The surface that this antibody Fv covered on the bacterial ribonuclease P protein component ran across several strands and their flanking helices. It was rich in arginine, with small nonpolar patches and exposed backbone between the charges.

Target sequence: MLLVSTIKSSREIDAVFRSAQRSAQPSVIVLASRTPDGRGPEGRVAFVAGKKTGNAVRRNRSKRVLREAVRRTGGPWGGYDIVVIARANTHSATPEGLDHELRRALARLGVAGEPA

Starting antibody: VH: EVKLVESGGGLVKPGGSLKLSCAASGFTFSKYLMSWVRQTPEKRLEWVATINQNGELNYSLDSVKGRFTFFRDNARNTLYLQMSSLRSEDTAMYFCSRIDKLENTYYWGQGTLVTVSS VL: DVLMTQTPLSLPVGLGDQASISCRSSQSLDYDGVPSYVEWYLQKPGQSPKLLIYKTSNRASGVPDRFSGSGSGTDFTLKISRVEAEDLGVYYCFQGFEDPDTFGGGTKLEIK

In silico complex, binder last:
């Protein structure tokens, strides 16, 4: 079972936002950057749900829904650090819709990691 | 150096068919997403399709769905567009494109002209 | 779809003059502190479009420093500080943030 790490330091979060390329889909925003040297080849995925997604319950549901979409689409992706950001309607998107949006966003960003 | 060469364009009547090809060289073709972009006579640019490394269609323009088929042959380093049921609004210069947003490298072919006219 | 509106559609300038091209998106390209990115392309006569600016303000490889990009939200600008003859062509803004990808309608730069 792959563990999805949560970015916990504000310094790491800022570094991702400064270096990441991004793509927005109707129900999800994806940020991607290359994994920094010295951390090994495994990719990381972090999940973000801001206050625009709702209360704590809705934010947690949005993160869970996104985590499952990443699992179904084969993440983490080797060589890439990925941040998946919930939008206001993430909690109510269908699994098929989220998977399509996630694949499209990764394709537009050129993420070429091997599937798990 | 990256090189993309489109071919297969021509004059065709409405309802007709054409097959476009894009020969790629200078990079490992199978590692990259490939796209078709078209430019109308009015110089508008439209993103037509994106095809991933495995030949799956990740995006296509709604107005061409059901009429255009997109595929690639990684062994021959060639991207294809099969067009059918062509309409006058499909008249455009069709470009093959390799886009890598993480490296900020964007390469376009020279284009091949498709003219749909009675 | 995000509509990208460029102004002006045609821009006659003298050699050595400054040129400014505006691109406005139909919706904000910012989201929850995630910065917006617009690209600019130049299509010279008889050529395919080539990347000029990425991430709103970064020059692509080989692009002279007389080109600069700026903007955020819905308003984006490309400036050329001293227009040269090789700058002639059609300039397109582009957003790849919201799906589907969309181009502006183009701005033709011509020498007066």
């Amino acid at each position: 079972m792959l563990l999805v790490s949560t970015i916990k330091s504000s310094r790491e979060i800022d570094a991702v936002f400064r270096s990441a390329q991004r793509s927005a889909q109707p129900s999800v925003i994806v940020l991607a950057s290359r994994t920094p040297d010295g951390r090994g080849p495994e990719g990381r995925v972090a999940f973000v749900a801001g206050k625009k997604t709702g209360n704590a319950v809705r934010r947690n549901r949005s993160k869970r829904v996104l985590r499952e979409a990443v699992r179904r689409t084969g993440g983490p992706w080797g060589g890439y650090d990925i941040v998946v950001i919930a939008r206001a309607n993430t909690h109510s998107a269908t699994p098929e819709g989220l998977d399509h949006e996630l694949r499209r966003a990764l394709a537009r960003l050129g993420v070429a990691g091997e599937p798990a | 150096e990256v090189k993309l060469v489109e071919s297969g364009g021509g004059l065709v009547k409405p309802g007709g068919s054409l097959k476009l090809s894009c020969a790629a060289s200078g990079f490992t073709f199978s590692k990259y997403l490939m796209s078709w972009v078209r430019q109308t006579p009015e110089k508008r640019l439209e993103w037509v399709a994106t095809i991933n490394q495995n030949g799956e269609l990740n995006y296509s323009l709604d107005s061409v769905k059901g009429r255009f088929t997109f595929f690639r042959d990684n062994a021959r380093n060639t991207l294809y567009l099969q067009m059918s049921s062509l309409r006058s609004e499909d008249t455009a210069m069709y470009f093959c494109s390799r886009i890598d947003k993480l490296e900020n490298t964007y390469y376009w072919g020279q284009g091949t002209l498709v003219t749909v006219s009675s | 779809d995000v509509l990208m509106t460029q102004t002006p559609l045609s821009l006659p300038v003298g050699l050595g003059d400054q040129a400014s091209i505006s691109c406005r998106s139909s919706q904000s390209l910012d989201y929850d502190g995630v910065p917006s990115y617009v690209e600019w392309y130049l299509q010279k006569p008889g050529q395919s479009p080539k990347l000029l600016i990425y991430k709103t303000s970064n020059r692509a490889s080989g692009v002279p420093d007389r080109f600069s990009g700026s903007g955020s939200g819905t308003d984006f600008t490309l400036k050329i500080s001293r227009v040269e003859a090789e700058d002639l062509g059609v300039y397109y803004c582009f957003q790849g943030f919201e799906d589907p990808d969309t181009f502006g309608g183009g701005t033709k730069l011509e020498i007066k």

All structures were computed, and the effect of each change was judged from the predicted interface, with nothing measured. Residues are numbered sequentially along each chain, not by an antibody convention. Each candidate was made from, and compared with, the best design so far, called the parent.

Heavy-chain K101R, in CDR-H3, ranked about level with the starting design. The lysine had hydrogen-bonded through its backbone to target Q21, rested against L109 and lain near the like charge of R108. Arginine kept the bond and leaned toward Q21, away from the other two. The exchange brought no net gain and was not kept.

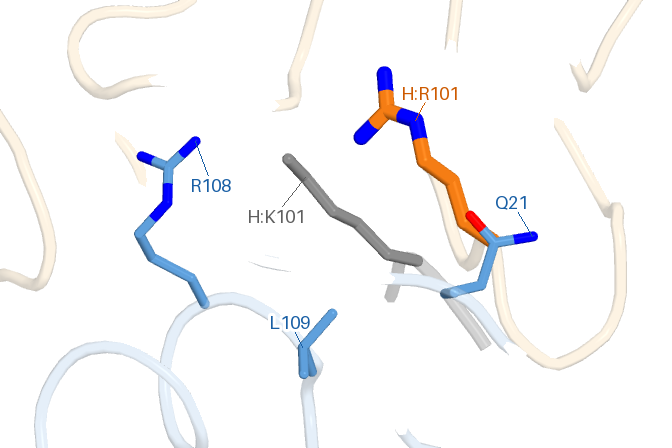
Heavy-chain K101R with target Q21, R108 and L109; in the close-ups the old side chain is gray, the new one orange and the target's residues blue. These views use one predicted model apiece and draw its polar contacts as dashes; the text goes by what most predictions agree on, which may be fewer bonds.

Heavy-chain E103Y ranked far lower. The glutamate, also in CDR-H3, had formed a salt bridge with target R34, which a neutral tyrosine cannot do. The variant could not be placed reliably, so the lost charge pair was a likely cause rather than a demonstrated one.

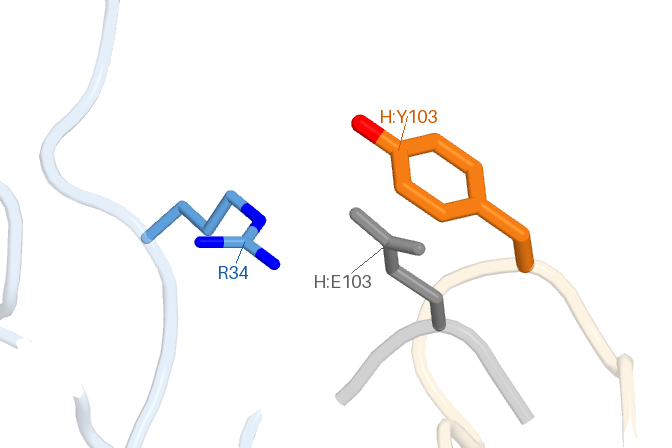
Heavy-chain E103Y, laid onto the parent's pose, with target R34.

With light-chain G96T, the modelled interaction became much weaker. This CDR-L3 glycine had offered its backbone to target R108 for a hydrogen bond. No dependable complex emerged, but a branched threonine may have crowded the loop or restricted its shape.

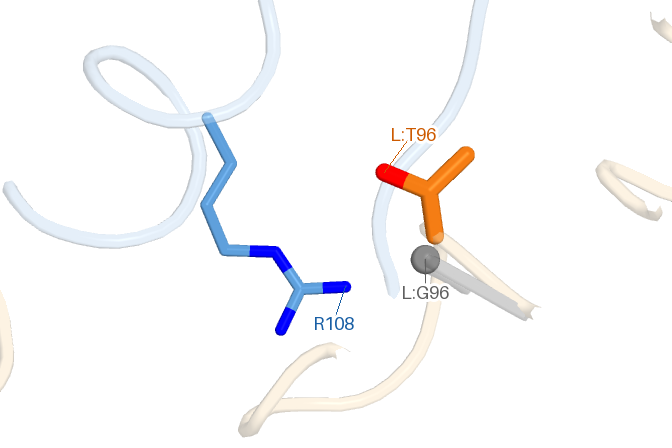
Light-chain G96T, laid onto the parent's pose, with target R108.

Heavy-chain L102M + light-chain F97W + light-chain D101R was predicted to bind far worse, and its position on the target was uncertain. The leucine had lain against target A32, R34 and Y80, the phenylalanine had covered R22, S23, A24 and I29, and the aspartate had paired with R108. Reversing a charge beside an arginine was an obvious suspect, although either altered hydrophobic side chain could have contributed.

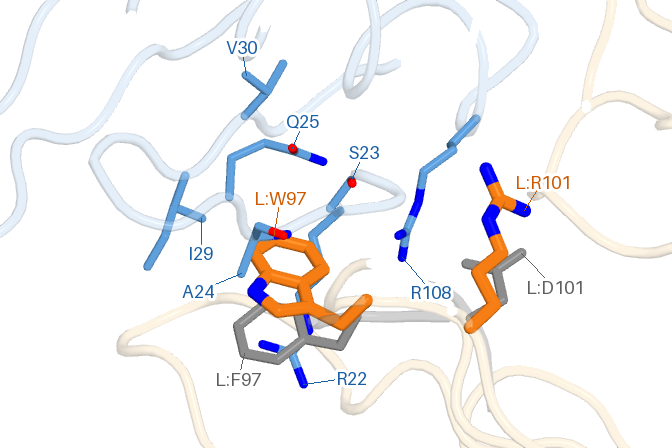
Light-chain F97W and D101R, laid onto the parent's pose, with target R22, S23, A24, Q25, I29, V30 and R108.

Heavy-chain L102R was predicted to be very harmful. It put a long, positive side chain where leucine had fitted among target A32, Y80 and R34. The resulting pose was unreliable, but poorer nonpolar contact and repulsion from R34 were both plausible.

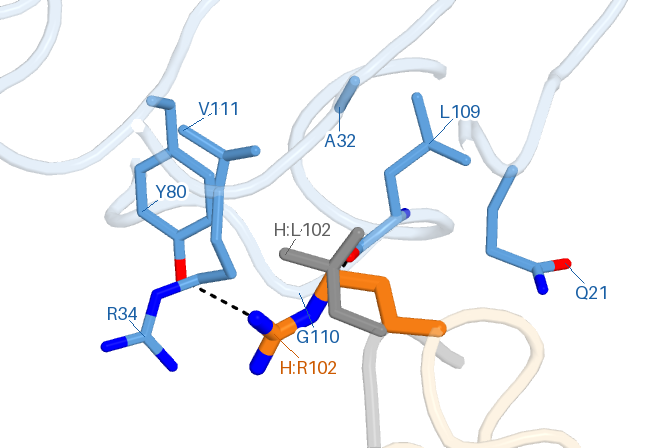
Heavy-chain L102R with target Q21, A32, R34, Y80, L109, G110 and V111.

Light-chain S36D + Y37L + D99E ranked lower. In the parent's CDR-L1, the serine had grazed target R22 and the tyrosine had rested on it, while the CDR-L3 aspartate had bridged to R104 and R108. Without a trustworthy model of the complex, the loss could not be assigned to one change.

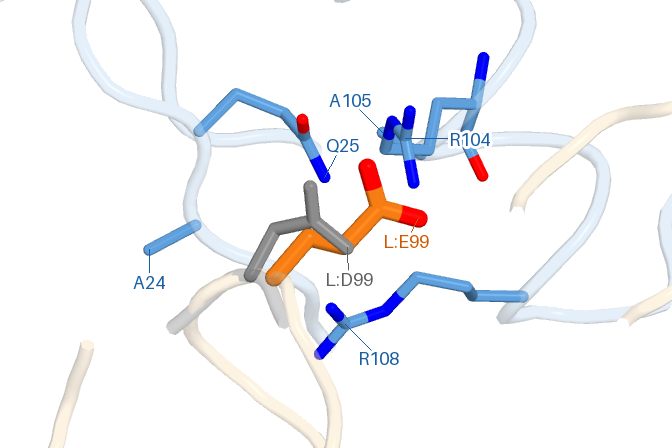
Light-chain D99E, laid onto the parent's pose, with target A24, Q25, R104, A105 and R108.

Light-chain D32G + Y37S + D99E left the ranking essentially unchanged. Glycine gave up the aspartate's contact with target K52, while serine stayed against R22 and added a hydrogen bond to Q21. Glutamate kept the salt bridge to R104 but merely touched R108. Gains and losses may have cancelled, and the starting design remained the parent.

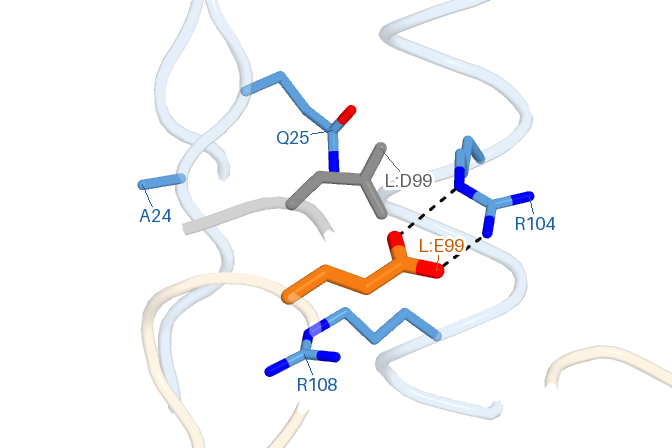
Light-chain D99E with target A24, Q25, R104 and R108.

Heavy-chain N58L, in CDR-H2, strengthened the modelled interaction. Like the asparagine, leucine made a backbone hydrogen bond to target R104 and lay against A107. The contacts therefore explained little, though a nonpolar side chain probably suited the alanine's methyl group better. This candidate became the parent.

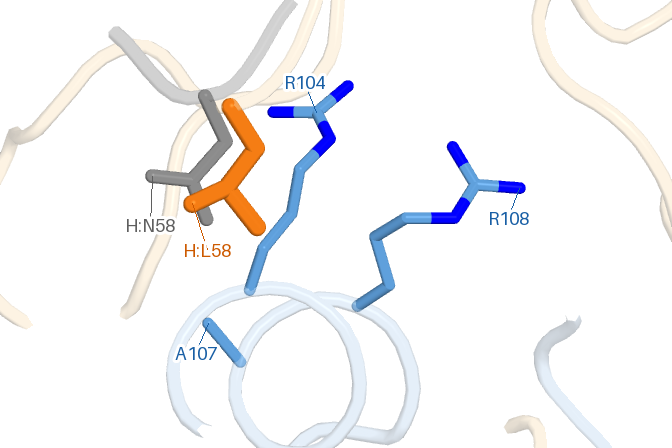
Heavy-chain N58L, with the old binder laid onto the new pose, beside target R104, A107 and R108.

Light-chain D99E alone was predicted to be harmless. Glutamate preserved the salt bridges to target R104 and R108, suggesting that these flexible arginines could accommodate an acid of either length. With nothing gained in rank, the aspartate stayed.

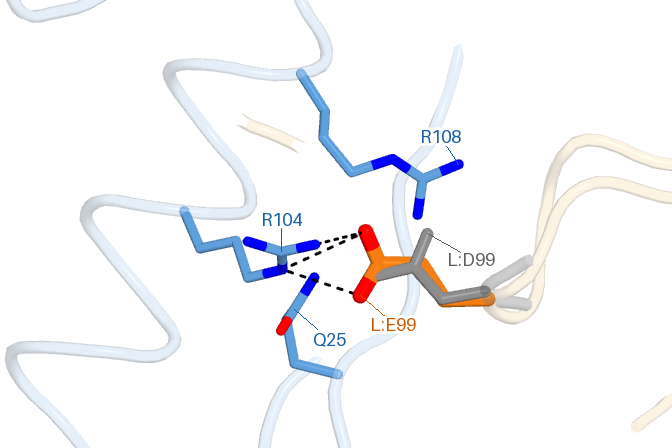
Light-chain D99E with target Q25, R104 and R108.

Light-chain S36A + Y37S + D99E ranked alongside the parent. Alanine skimmed target R22 as serine had, glutamate held both arginines, and the serine replacing tyrosine only brushed Q21 and R22. The aromatic ring thus appeared dispensable in this setting, but none of the changes was adopted.

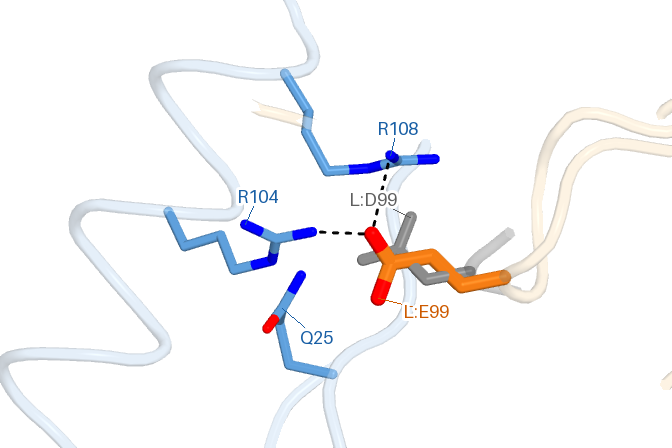
Light-chain D99E with target Q25, R104 and R108.

Light-chain G96S was predicted to bind worse. The glycine's backbone hydrogen bond to target R108 disappeared, and serine made only a glancing contact with R22. Even a small side chain seemed enough to disturb this parent's loop.

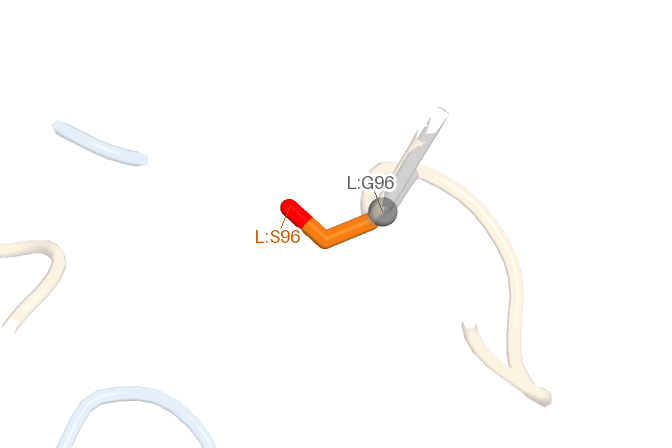
Light-chain G96S, with no target residue close enough to be drawn.

Heavy-chain K101R + light-chain D32G + light-chain G33P weakened the modelled interaction. Arginine stayed against target Q21, and proline settled on F17, which the glycine it replaced had hardly reached. However, position 32 lost target K52, heavy-chain L102 lost R34, and light-chain Y31 lost R87. Those losses may have outweighed the new nonpolar contact.

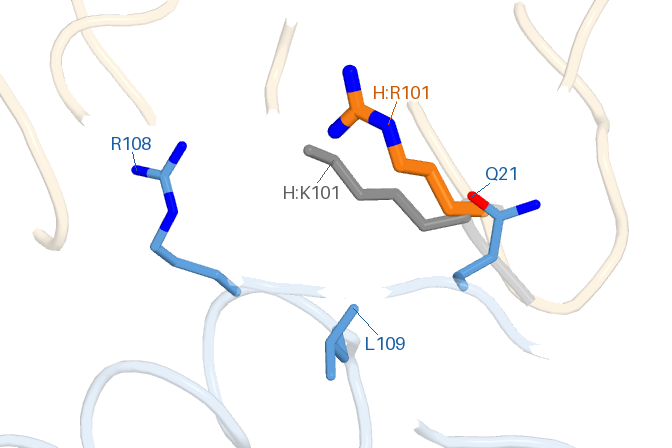
Heavy-chain K101R with target Q21, R108 and L109.

Heavy-chain K101R + light-chain G33P + light-chain E98H ranked far higher. Proline again met target F17, while arginine lost the lysine's side-chain contact with Q21 and remained near R108. Histidine gave up the glutamate's contact with target A24 and its salt bridge to R87, and formed a backbone hydrogen bond to R108 instead.

This candidate differed from the previous one only in keeping light-chain D32 and carrying H98, so one or both of those features mattered. A better-seated CDR-L3 was a possible explanation, but no single change could take the credit. All three were carried forward.

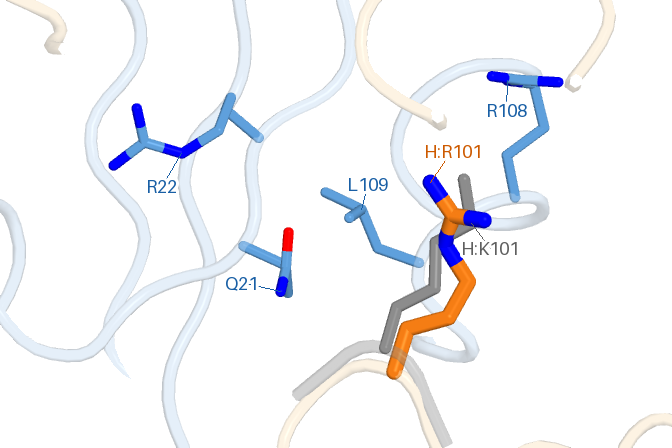
Heavy-chain K101R with target Q21, R22, R108 and L109.

Heavy-chain N104Y was predicted to be helpful. Asparagine had hydrogen-bonded to target Q21; tyrosine did so too and also lay against it, probably gaining from the broad face of its ring. Heavy-chain R101 also came against Q21 and away from the like charge of target R108. The tyrosine was retained in the new parent.

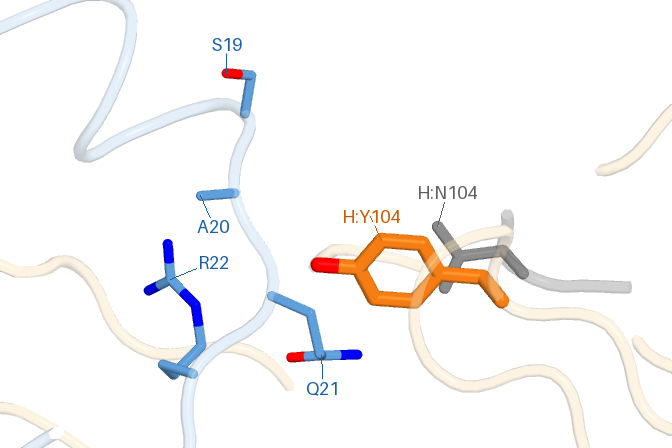
Heavy-chain N104Y with target S19, A20, Q21 and R22.

Light-chain V34W ranked lower. Valine had nestled among target F17, R22 and L31. Tryptophan kept L31, reached I13, D14 and I85 and made a backbone hydrogen bond to R22, but left F17. Elsewhere, hydrogen bonds from heavy-chain Q53 to target G110 and from heavy-chain Y104 to Q21 vanished, suggesting that the bulky ring had shifted the antibody.

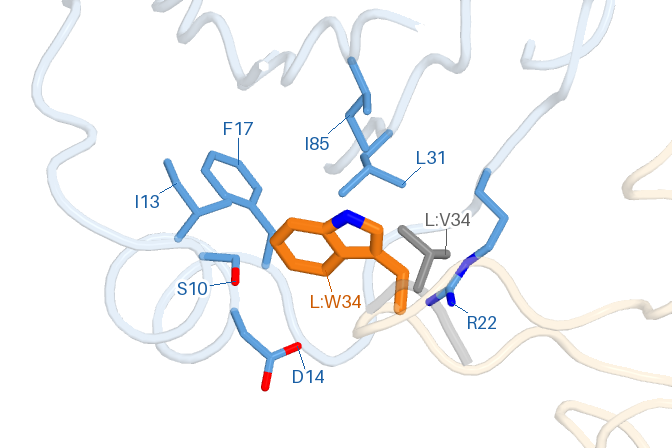
Light-chain V34W with target S10, I13, D14, F17, R22, L31 and I85.

Light-chain G96S, applied to this later parent, was predicted to be neutral and was not kept. This time serine preserved the backbone hydrogen bond to target R108, although some bonds elsewhere were exchanged or lost. Its cost apparently depended on whether the surrounding loop could still hold that arginine.

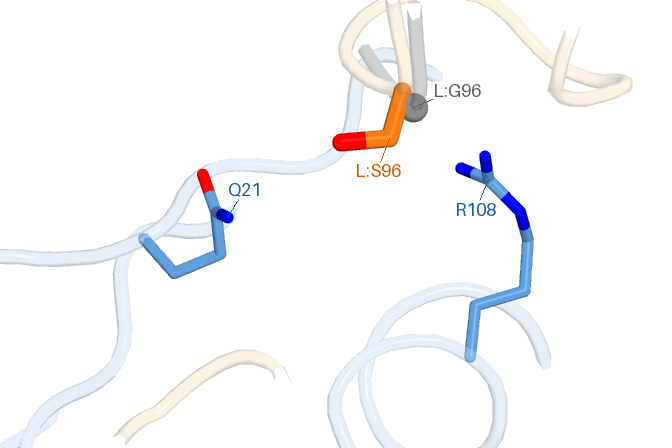
Light-chain G96S with target Q21 and R108.

Light-chain P100L made the modelled interaction far weaker. The proline had only a marginal contact with target R108, and leucine had no consistent contact at all. Yet neighboring light-chain D99 lost its salt bridge and side-chain contact with R108, gaining a backbone hydrogen bond instead. The rigid proline had probably served to aim that aspartate.

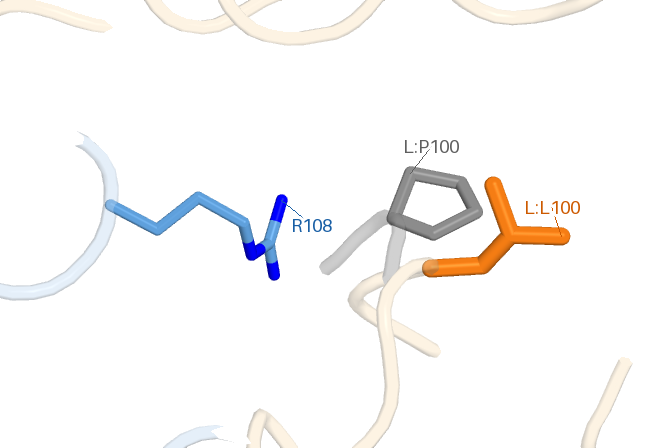
Light-chain P100L with target R108.

The best design overall carried heavy-chain N58L + K101R + N104Y and light-chain G33P + E98H. It ranked far above the start, and its interface was predicted with confidence.

Final antibody: VH: EVKLVESGGGLVKPGGSLKLSCAASGFTFSKYLMSWVRQTPEKRLEWVATINQNGELLYSLDSVKGRFTFFRDNARNTLYLQMSSLRSEDTAMYFCSRIDRLEYTYYWGQGTLVTVSS VL: DVLMTQTPLSLPVGLGDQASISCRSSQSLDYDPVPSYVEWYLQKPGQSPKLLIYKTSNRASGVPDRFSGSGSGTDFTLKISRVEAEDLGVYYCFQGFHDPDTFGGGTKLEIK

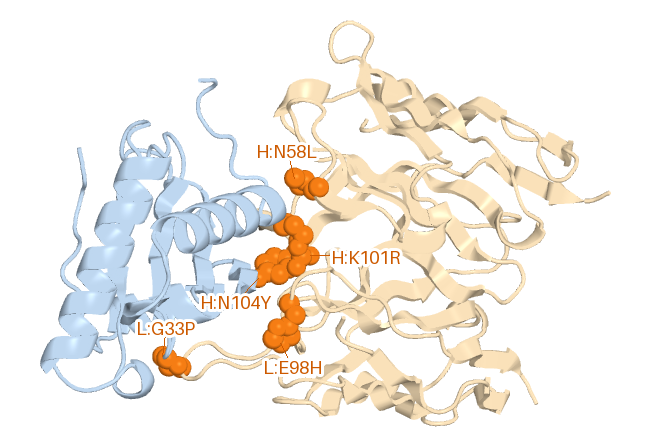
The whole final complex, with the target pale blue, the binder pale orange and the side chains that differ from the start as orange spheres.

Against this target, the predictions favored acids facing the key arginines: heavy-chain E103, joined by D100, at target R34, light-chain D99 or a glutamate at R104 and R108, and light-chain D101 at R108. Backbone hydrogen bonds from CDR-L3 also held target R108, with light-chain G96 the safest choice and P100 apparently shaping the loop. Not every charge pair was needed, since the best design lacked the one to target R87.

Between the charges, the favored design used well-fitted nonpolar groups: heavy-chain L58 at target A107, heavy-chain L102 at A32 and Y80, light-chain P33 and V34 at F17, and light-chain Y31 and F97 around I29. Target Q21 suited heavy-chain Y104, which combined a hydrogen bond with a ring. The predictions disfavored trading the acid at heavy-chain 103 for a neutral ring, a positive charge at heavy-chain 102, extra bulk at light-chain 34 or 96, and replacing the proline at light-chain 100 with leucine.